# Designing a minibinder for a Reyranella STAS/SEC14 domain protein

The target is a STAS/SEC14 domain-containing protein from Reyranella sp.: MPLHWTVDSKERLVITIADGDITRDEAESYIAAVNGAGTHTYRKLFDGSRGDTRMTSEDMLALGVQIRKWQAAGGSNPGPIAVVVPPDKAELLSRVLGILATADRPMRVFSESEPARRWIDSLPK

The starting binder has 65 residues: DITITVTTIKLNDDNEDEIEEIVDFAMSELKGEDEDTVRLVLLVALFVNKDSDSLEIIERLIKRL

Computed backbone of the complex, before any changes:
Amino acid sequence: MPLHWTVDSKERLVITIADGDITRDEAESYIAAVNGAGTHTYRKLFDGSRGDTRMTSEDMLALGVQIRKWQAAGGSNPGPIAVVVPPDKAELLSRVLGILATADRPMRVFSESEPARRWIDSLPK
Amino acid sequence: DITITVTTIKLNDDNEDEIEEIVDFAMSELKGEDEDTVRLVLLVALFVNKDSDSLEIIERLIKRL
Repeated sequence: MPLHWTVDSKERLVITIADGDITRDEAESYIAAVNGAGTHTYRKLFDGSRGDTRMTSEDMLALGVQIRKWQAAGGSNPGPIAVVVPPDKAELLSRVLGILATADRPMRVFSESEPARRWIDSLPK
Repeated sequence: DITITVTTIKLNDDNEDEIEEIVDFAMSELKGEDEDTVRLVLLVALFVNKDSDSLEIIERLIKRL
């Protein structure tokens, strides 16, 4: 399964690993599962270093619709997030996220999972 | 590792030109990148952005692909 996640309610931590082709159905399931578990304010680690996607623009727009259904009511900030991507994509992702970030949350992009986990572990639950 | 500074923006009808300027700027960063990289970057942006304002910008970017 390309998209795998765990929810640790004791540590208030969501770890997600993408390994292979992320499909629309899997992404929709992930969005529903994480939001349905009430983890909006949890610390998050998203490791997409081995992930890719063949989703079309239509598929990604459909994901946007699903995300809107689950967004917390007005102004609630999600918890901090560490994102891991391949080294050759980290700079681009960082620039794009910096342009797009409109929520007040700690966010860092990493090229390796170990430093990402250390950073997330250092933050308050 | 790379630290992202969060910038807060407000989206409304009065700032449509500013929204499109942000979209144009983000598109300029994506221009020239391979299609697989652009799709992964935008997908990750969808997953990590939980704000309706940033989601609107991401959706506009996707529509321009």

The site is a broad, largely hydrophobic surface. The binder's N-terminal tail runs along the target strand containing Met107 and Val109. Its helix 1 faces target Arg95 and Ile99, helix 2 crosses the middle of the site, and helix 3 lies by target Leu61 and Arg68.

All structures and binding outcomes here come from computation, not experiment. Each round edits the reference, the best design so far, and is compared with it. Residues belong to the binder unless marked as the target's.

## Helix 3 and nearby loops

What do T8N, E56Q and E59D do to the starting design? They are predicted to be tolerated, and the reference stays. Gln56 gives up the salt bridge to target Arg68, but the shorter Asp59 keeps its own, so one acid may be enough here. Asn8, like the threonine, only grazes the target.

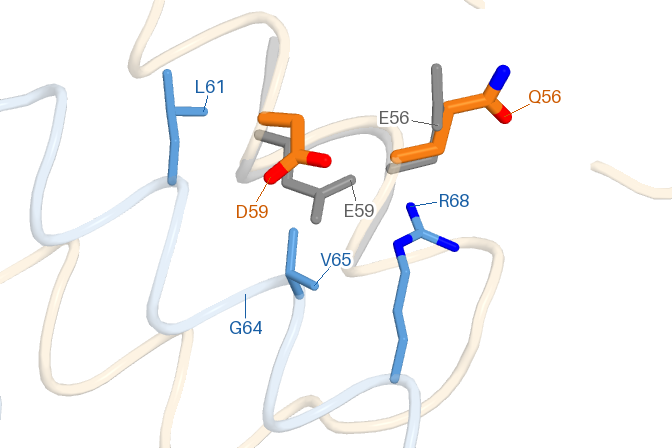
E59D and E56Q near target Leu61 and Arg68, with old side chains gray, new ones orange and target residues blue. Dashes in these pictures mark polar contacts in a single prediction; some don't hold up in repeat predictions, and the text doesn't count them.

How does the binder take R39L, D51Y and S54Y? Predicted affinity decreases sharply. Leu39 settles on target Met60, and the tyrosines spread over target Pro78 and the stretch from Leu100 to Asp104, while Thr3 loses its hydrogen bond to target Arg108. Swapping three polar residues for larger or greasier ones adds contacts, so lost packing does not explain the drop.

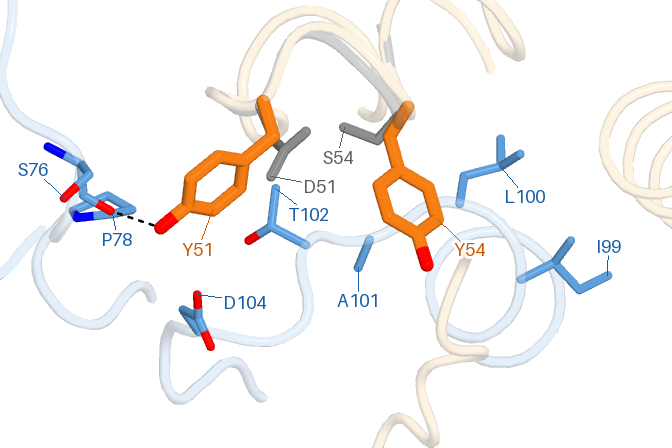
D51Y and S54Y near target Pro78, Leu100, Thr102 and Asp104.

## The tail and helix 1

What follows from I4S with A26Y? Predicted affinity is about the same, so neither is kept. Ile4 lay against target Ser94, Leu97, Met107 and Val109 and paired with the backbone of Met107; serine holds none of this. Tyr26, however, covers target Arg95, Val96 and Ile99, where alanine reached only Ile99, which may offset the loosened tail.

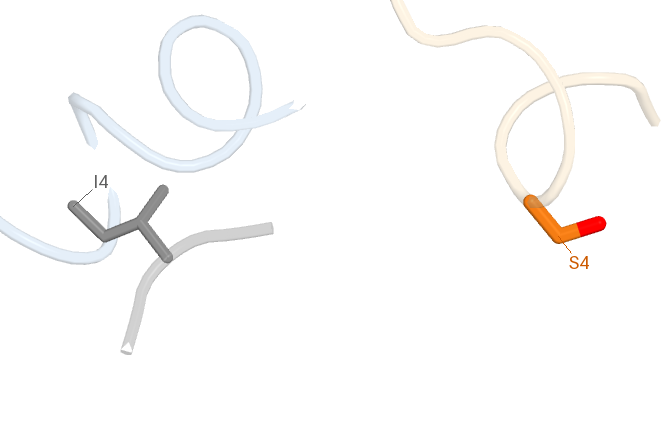
I4S, with the old binder laid onto the new pose and no target residue close enough to draw.

And I22M, L30K and S54T? The predicted effect is negative. Met22 reaches target Arg95 and Ile99, and Thr54 shifts from target Thr102 to Leu100. But Lys30 abandons target Leu92 and Val96, and Glu29 loses its salt bridge to target Arg95. A charge facing that hydrophobic pair is a plausible cause.

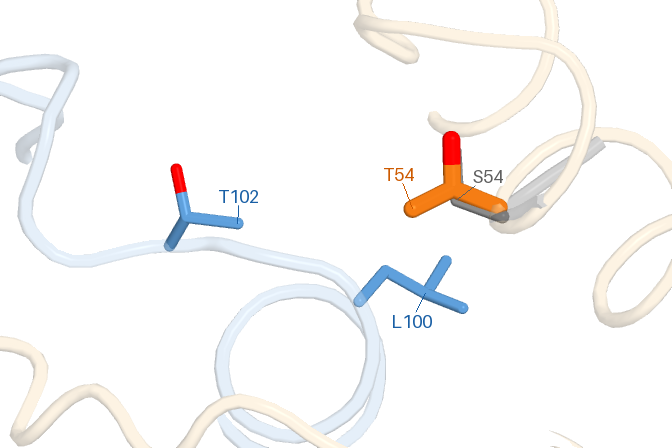
S54T beside target Leu100 and Thr102.

## Helix 2 and its flanks

What happens with D1M, L46K and L55R? Predicted affinity is much lower. Met1 forfeits the salt bridge to target Arg108. Lys46 puts a charge where leucine rested on target Met60 and Ile67, and Arg55, despite a hydrogen bond to target Gln71, sits beside the like-charged target Arg68. Both new charges could be costly.

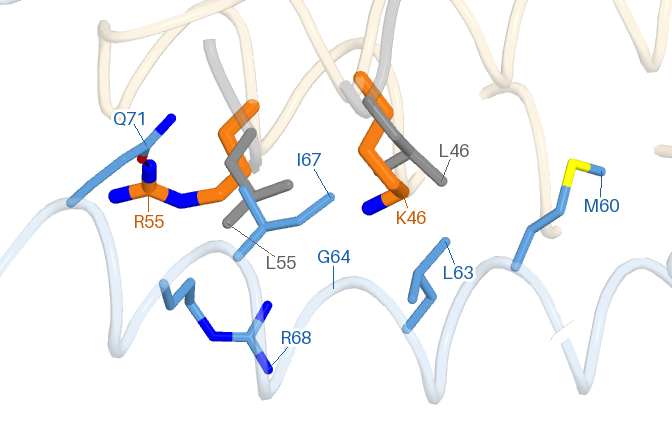
L55R and L46K among target Met60, Ile67, Arg68 and Gln71.

How about V6I, F47D and K50R? The set is predicted to be tolerated, without replacing the reference. Asp47 gives up nearly all of phenylalanine's packing on target Ala27, Tyr30, Ile31 and Phe46, and Arg50 approaches the like-charged target Arg105. Ile6 finds target Leu97 and Met107, but the contacts do not really explain why losing the ring costs so little.

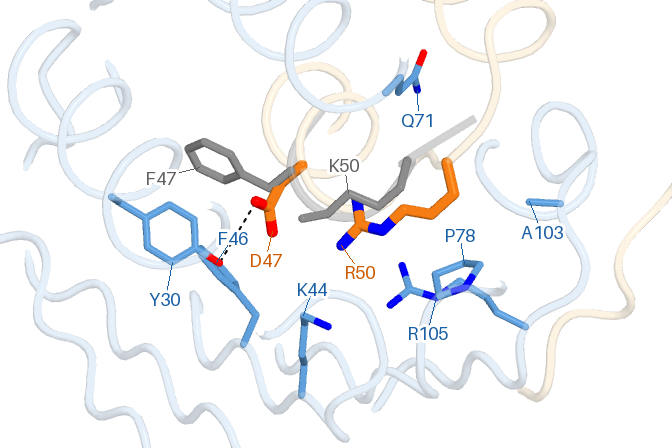
K50R and F47D near target Tyr30, Phe46, Pro78 and Arg105.

Where do D1S, T8P and V41I lead? Predicted affinity increases, and this design becomes the reference. Ile41 brings an extra carbon to the same target Leu92, Leu93 and Val96 that valine touched. Pro8 rests on target Thr102 and may stiffen the tail, while Ser1 keeps target Phe110 but drops the salt bridge to Arg108. No single edit can take the credit.

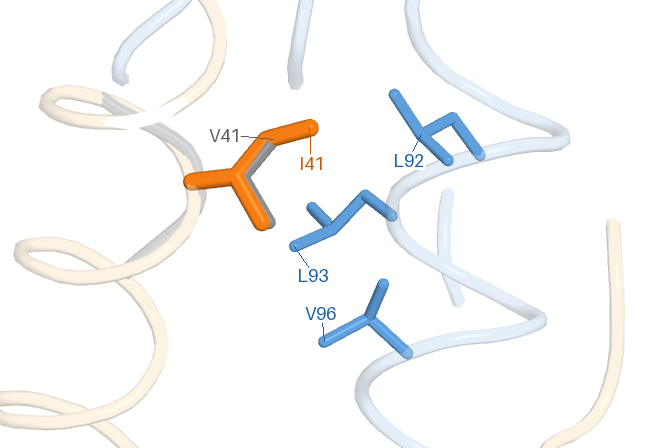
V41I against target Leu92, Leu93 and Val96.

## Helices 1 and 3 and the tail

What comes of F25A and L55A? They are predicted to boost binding and are carried forward into a new reference. Ala25 still touches target Ile99, which Ile22 now reaches too. Ala55 keeps target Ile67 but leaves Arg68, and Glu56 loses its salt bridge there. Alanine favors helices, and less bulk may let these two seat more comfortably.

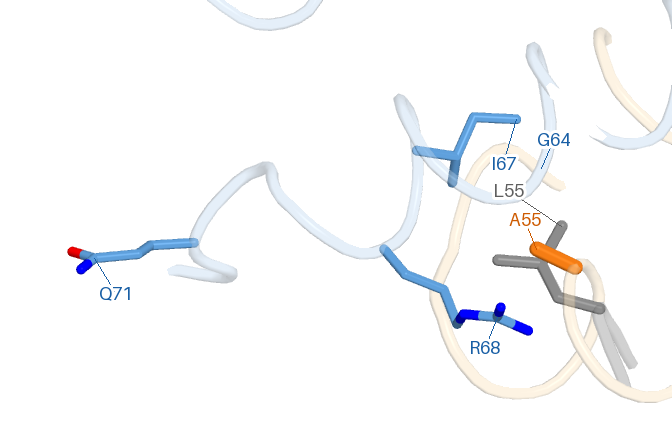
L55A near target Gly64, Ile67, Arg68 and Gln71.

What is the effect of P8M, I22P and E56M? They are predicted to diminish binding. Met8 loses proline's contact, by now with target Asp104, and Pro22 only brushes target Ile99. Lacking a backbone NH, proline may also unsettle helix 1. Met56 finds no lasting partner.

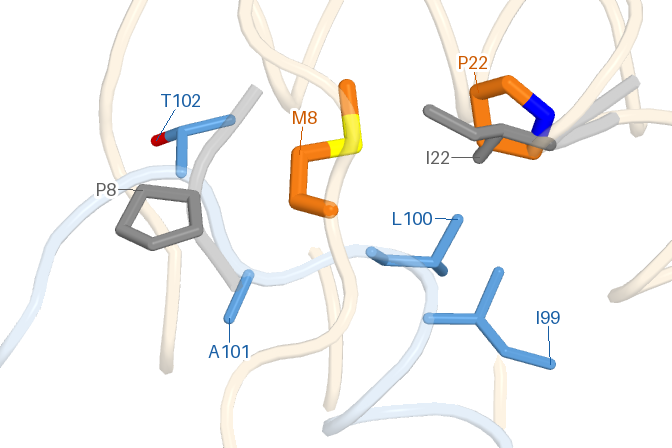
P8M and I22P near target Ile99 to Thr102, with the old binder laid onto the new pose.

What do R39K and E59Q change? Predicted affinity holds level, as does the reference. Lys39 trades packing on target Met60 for a hydrogen bond to the backbone of target Met55. Gln59 hydrogen-bonds to target Arg68 in place of the salt bridge, which Glu56 takes over, so the two acids may cover for each other.

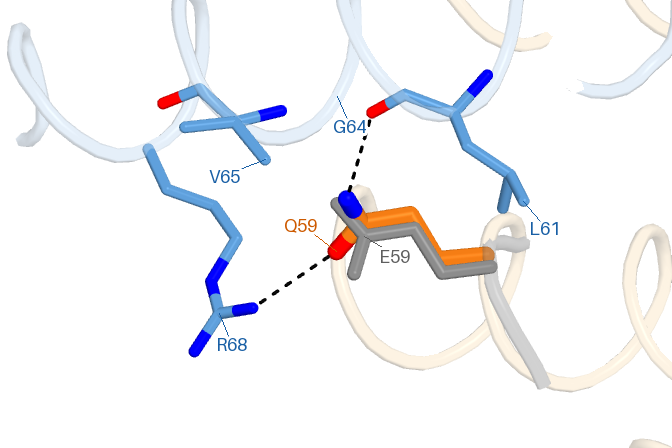
E59Q among target Leu61, Gly64, Val65 and Arg68.

How do I4Y and S52P fare? The pair is predicted to be damaging. Pro52 gains a contact with target Arg68, but the tail slips along the target strand. Tyr4 takes Ile2's former place by target Ala90, Glu91 and Ser94, pairing with Val109 instead of Met107. The ring may be too large for isoleucine's niche.

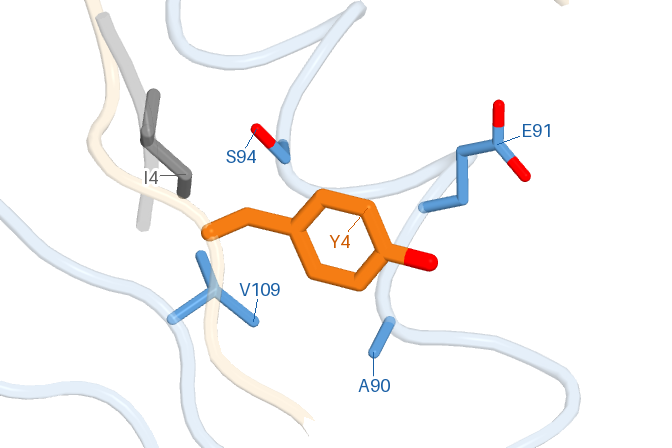
I4Y near target Ala90, Glu91, Ser94 and Val109, with the old binder laid onto the new pose.

## Around target Met60 and Arg68

What about A25I, L43A and E59Q? The predicted effect is neutral, and they are not kept. Ile25 touches target Ile99 as alanine did. Ala43 loses most of leucine's hold on target Ile22, Thr53 and Met55, while Leu42 picks up target Met60. Glu56 again supplies the salt bridge that Gln59 cannot.

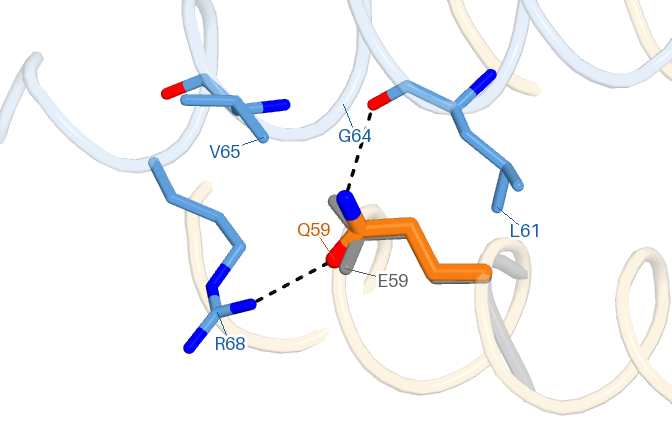
E59Q beside target Leu61, Gly64, Val65 and Arg68.

What results from E29P, R39K and E59R? Predicted affinity is lower. Pro29 still touches target Arg95 but cannot form its salt bridge, and Arg59 loses contact with target Arg68. Lys39, which binds the backbone of target Met55, was in a tolerated set earlier, so suspicion falls on the two lost acids and on proline within a helix.

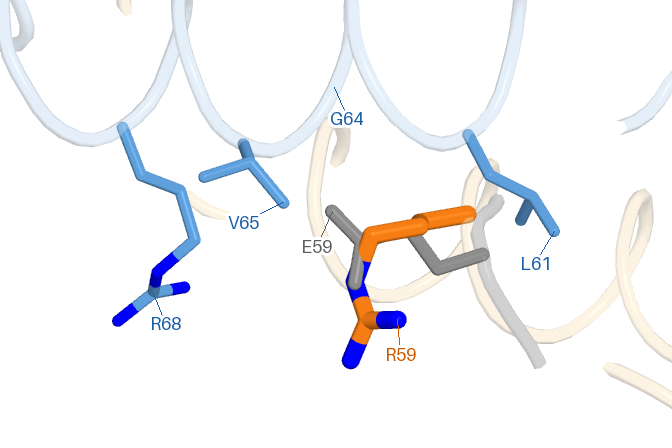
E59R near target Leu61, Gly64, Val65 and Arg68.

Now consider R39S, I41L and E59L: what do they do? Predicted affinity decreases. Ser39 is too short to pack on target Met60, and Leu41 exchanges target Val96 for Leu92. Leu59 stays against target Leu61 and Arg68 without polar bonds, although Glu56 bridges to that arginine. The cost could lie at any of the three positions.

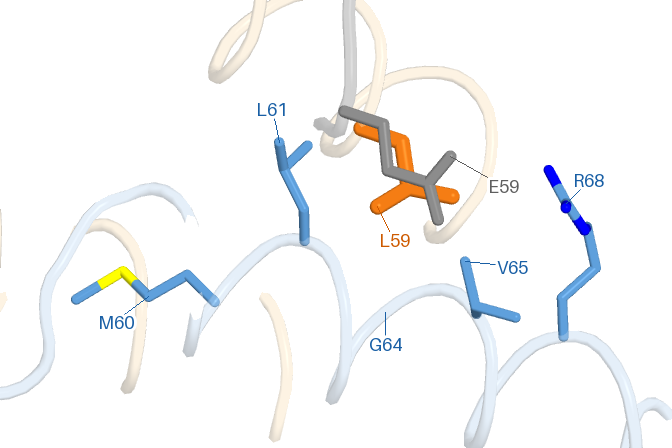
E59L among target Met60, Leu61, Val65 and Arg68.

How do I4L, K50V and E59V compare? They are predicted to be tolerated, leaving the reference in place. Leu4 preserves isoleucine's packing and its backbone pairing with target Met107, while Val50 lets go of target Val34. Val59 lies on target Leu61, Gly64 and Val65 as Glu56 bridges to Arg68, suggesting that position 59 need not be charged.

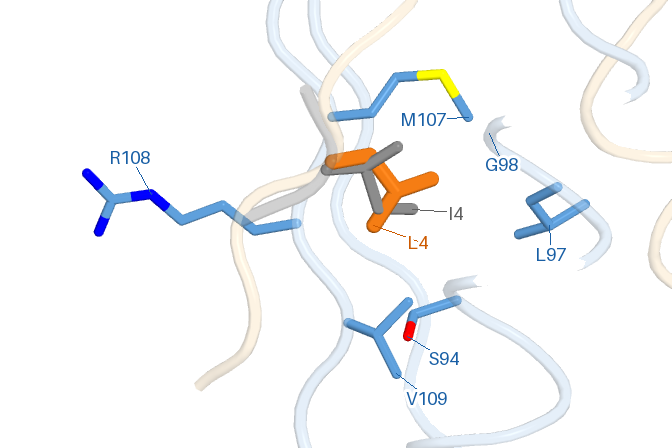
I4L against target Ser94, Leu97, Met107 and Val109.

## Helix 2, helix 1 and the tail

What does the target make of V44Y, S54T and K63F? Predicted affinity is essentially unchanged, and the reference stays. Valine touched target Leu93; Tyr44 instead reaches target Phe46, Gly48 and Val85 and hydrogen-bonds to the backbone of Gly48, so there appears to be room for a ring. Thr54 and Phe63 hardly meet the target.

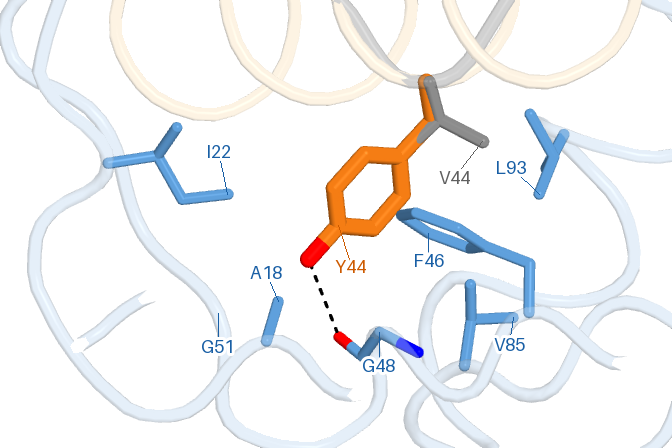
V44Y among target Phe46, Gly48, Val85 and Leu93.

And with E29D, L46K and V48D? The set is predicted to be severely damaging, and the complex can no longer be modelled with confidence. In the reference, Glu29 pairs with target Arg95, Leu46 lies on target Met60, Leu63 and Ile67, and Val48 on target Ile81, Leu97 and Met107. Burying two charges in those hydrophobic spots is the likeliest problem, though no new contacts can be trusted.

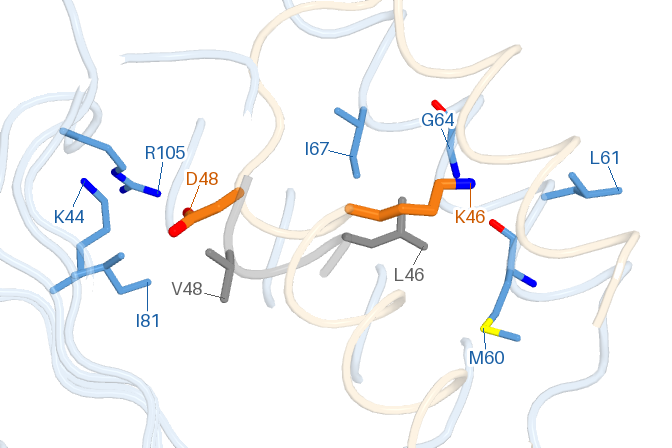
V48D and L46K near target Met60, Ile67, Ile81 and Arg105, with the variant laid onto the earlier design's pose.

What do I9E and E29A bring? Their predicted effect is negative. Ile9 only skimmed target Thr102, and Glu9 has no lasting contact. Ala29 loses both the packing and the salt bridge with target Arg95, which makes it the more probable cause.

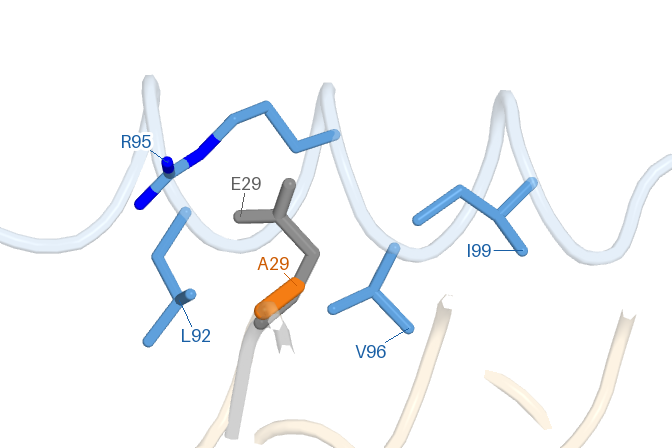
E29A near target Leu92, Arg95, Val96 and Ile99.

What happens under I4S, P8V and K63V? They are predicted to diminish binding. Val8 moves onto target Thr102 and Ala103, and Val63 keeps target Leu61. Ser4 again vacates the hydrophobic niche, and Ile2 loses its backbone pairing with target Val109. This time there is no Tyr26 that might compensate, and Pro8 is gone too.

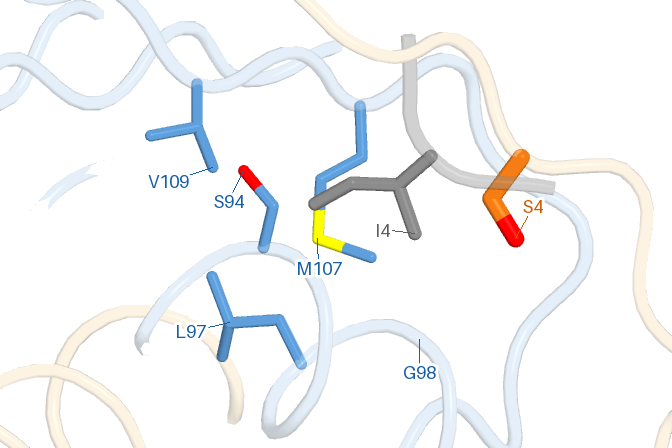
I4S near target Ser94, Leu97, Met107 and Val109.

## What the target wants

The best design carries D1S, T8P, F25A, V41I and L55A, with a confidently modelled interface and higher predicted affinity than the start: SITITVTPIKLNDDNEDEIEEIVDAAMSELKGEDEDTVRLILLVALFVNKDSDSAEIIERLIKRL

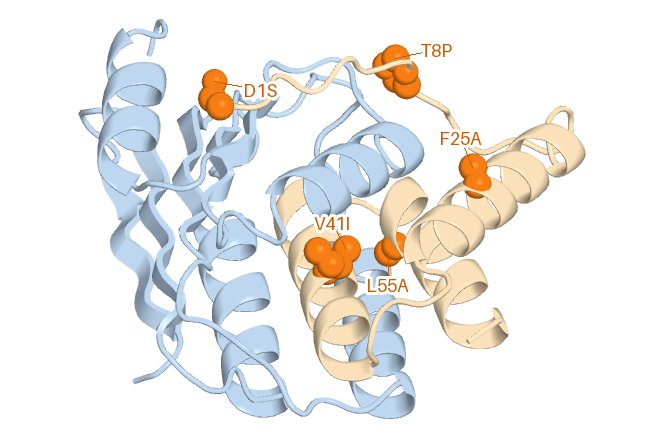
The final complex, with the target pale blue, the binder pale orange and side chains that differ from the start as orange spheres.

Since edits always came in groups, lessons about single positions are inferences. The predictions favor a hydrophobic face on helix 2, with Ile41 on target Leu93 and Val96, Leu46 on target Met60 and Ile67, and Val48 by target Ile81. Leu30 extends it over target Leu92. Positions 43, 44 and 47 also line the interface but appear more forgiving.

In the tail, they favor isoleucine or leucine at position 4, backbone pairing with target Met107 and Val109, and proline at 8. Alanine suffices at 25 and 55. Glu29 suits target Arg95, as every set replacing it has lower predicted affinity, and an acid at either 56 or 59 can serve target Arg68.

They disfavor charges at 30, 46 and 48, arginine at 55 or 59 beside target Arg68, proline within helix 1, and tyrosine at 4 or at 51 and 54 together.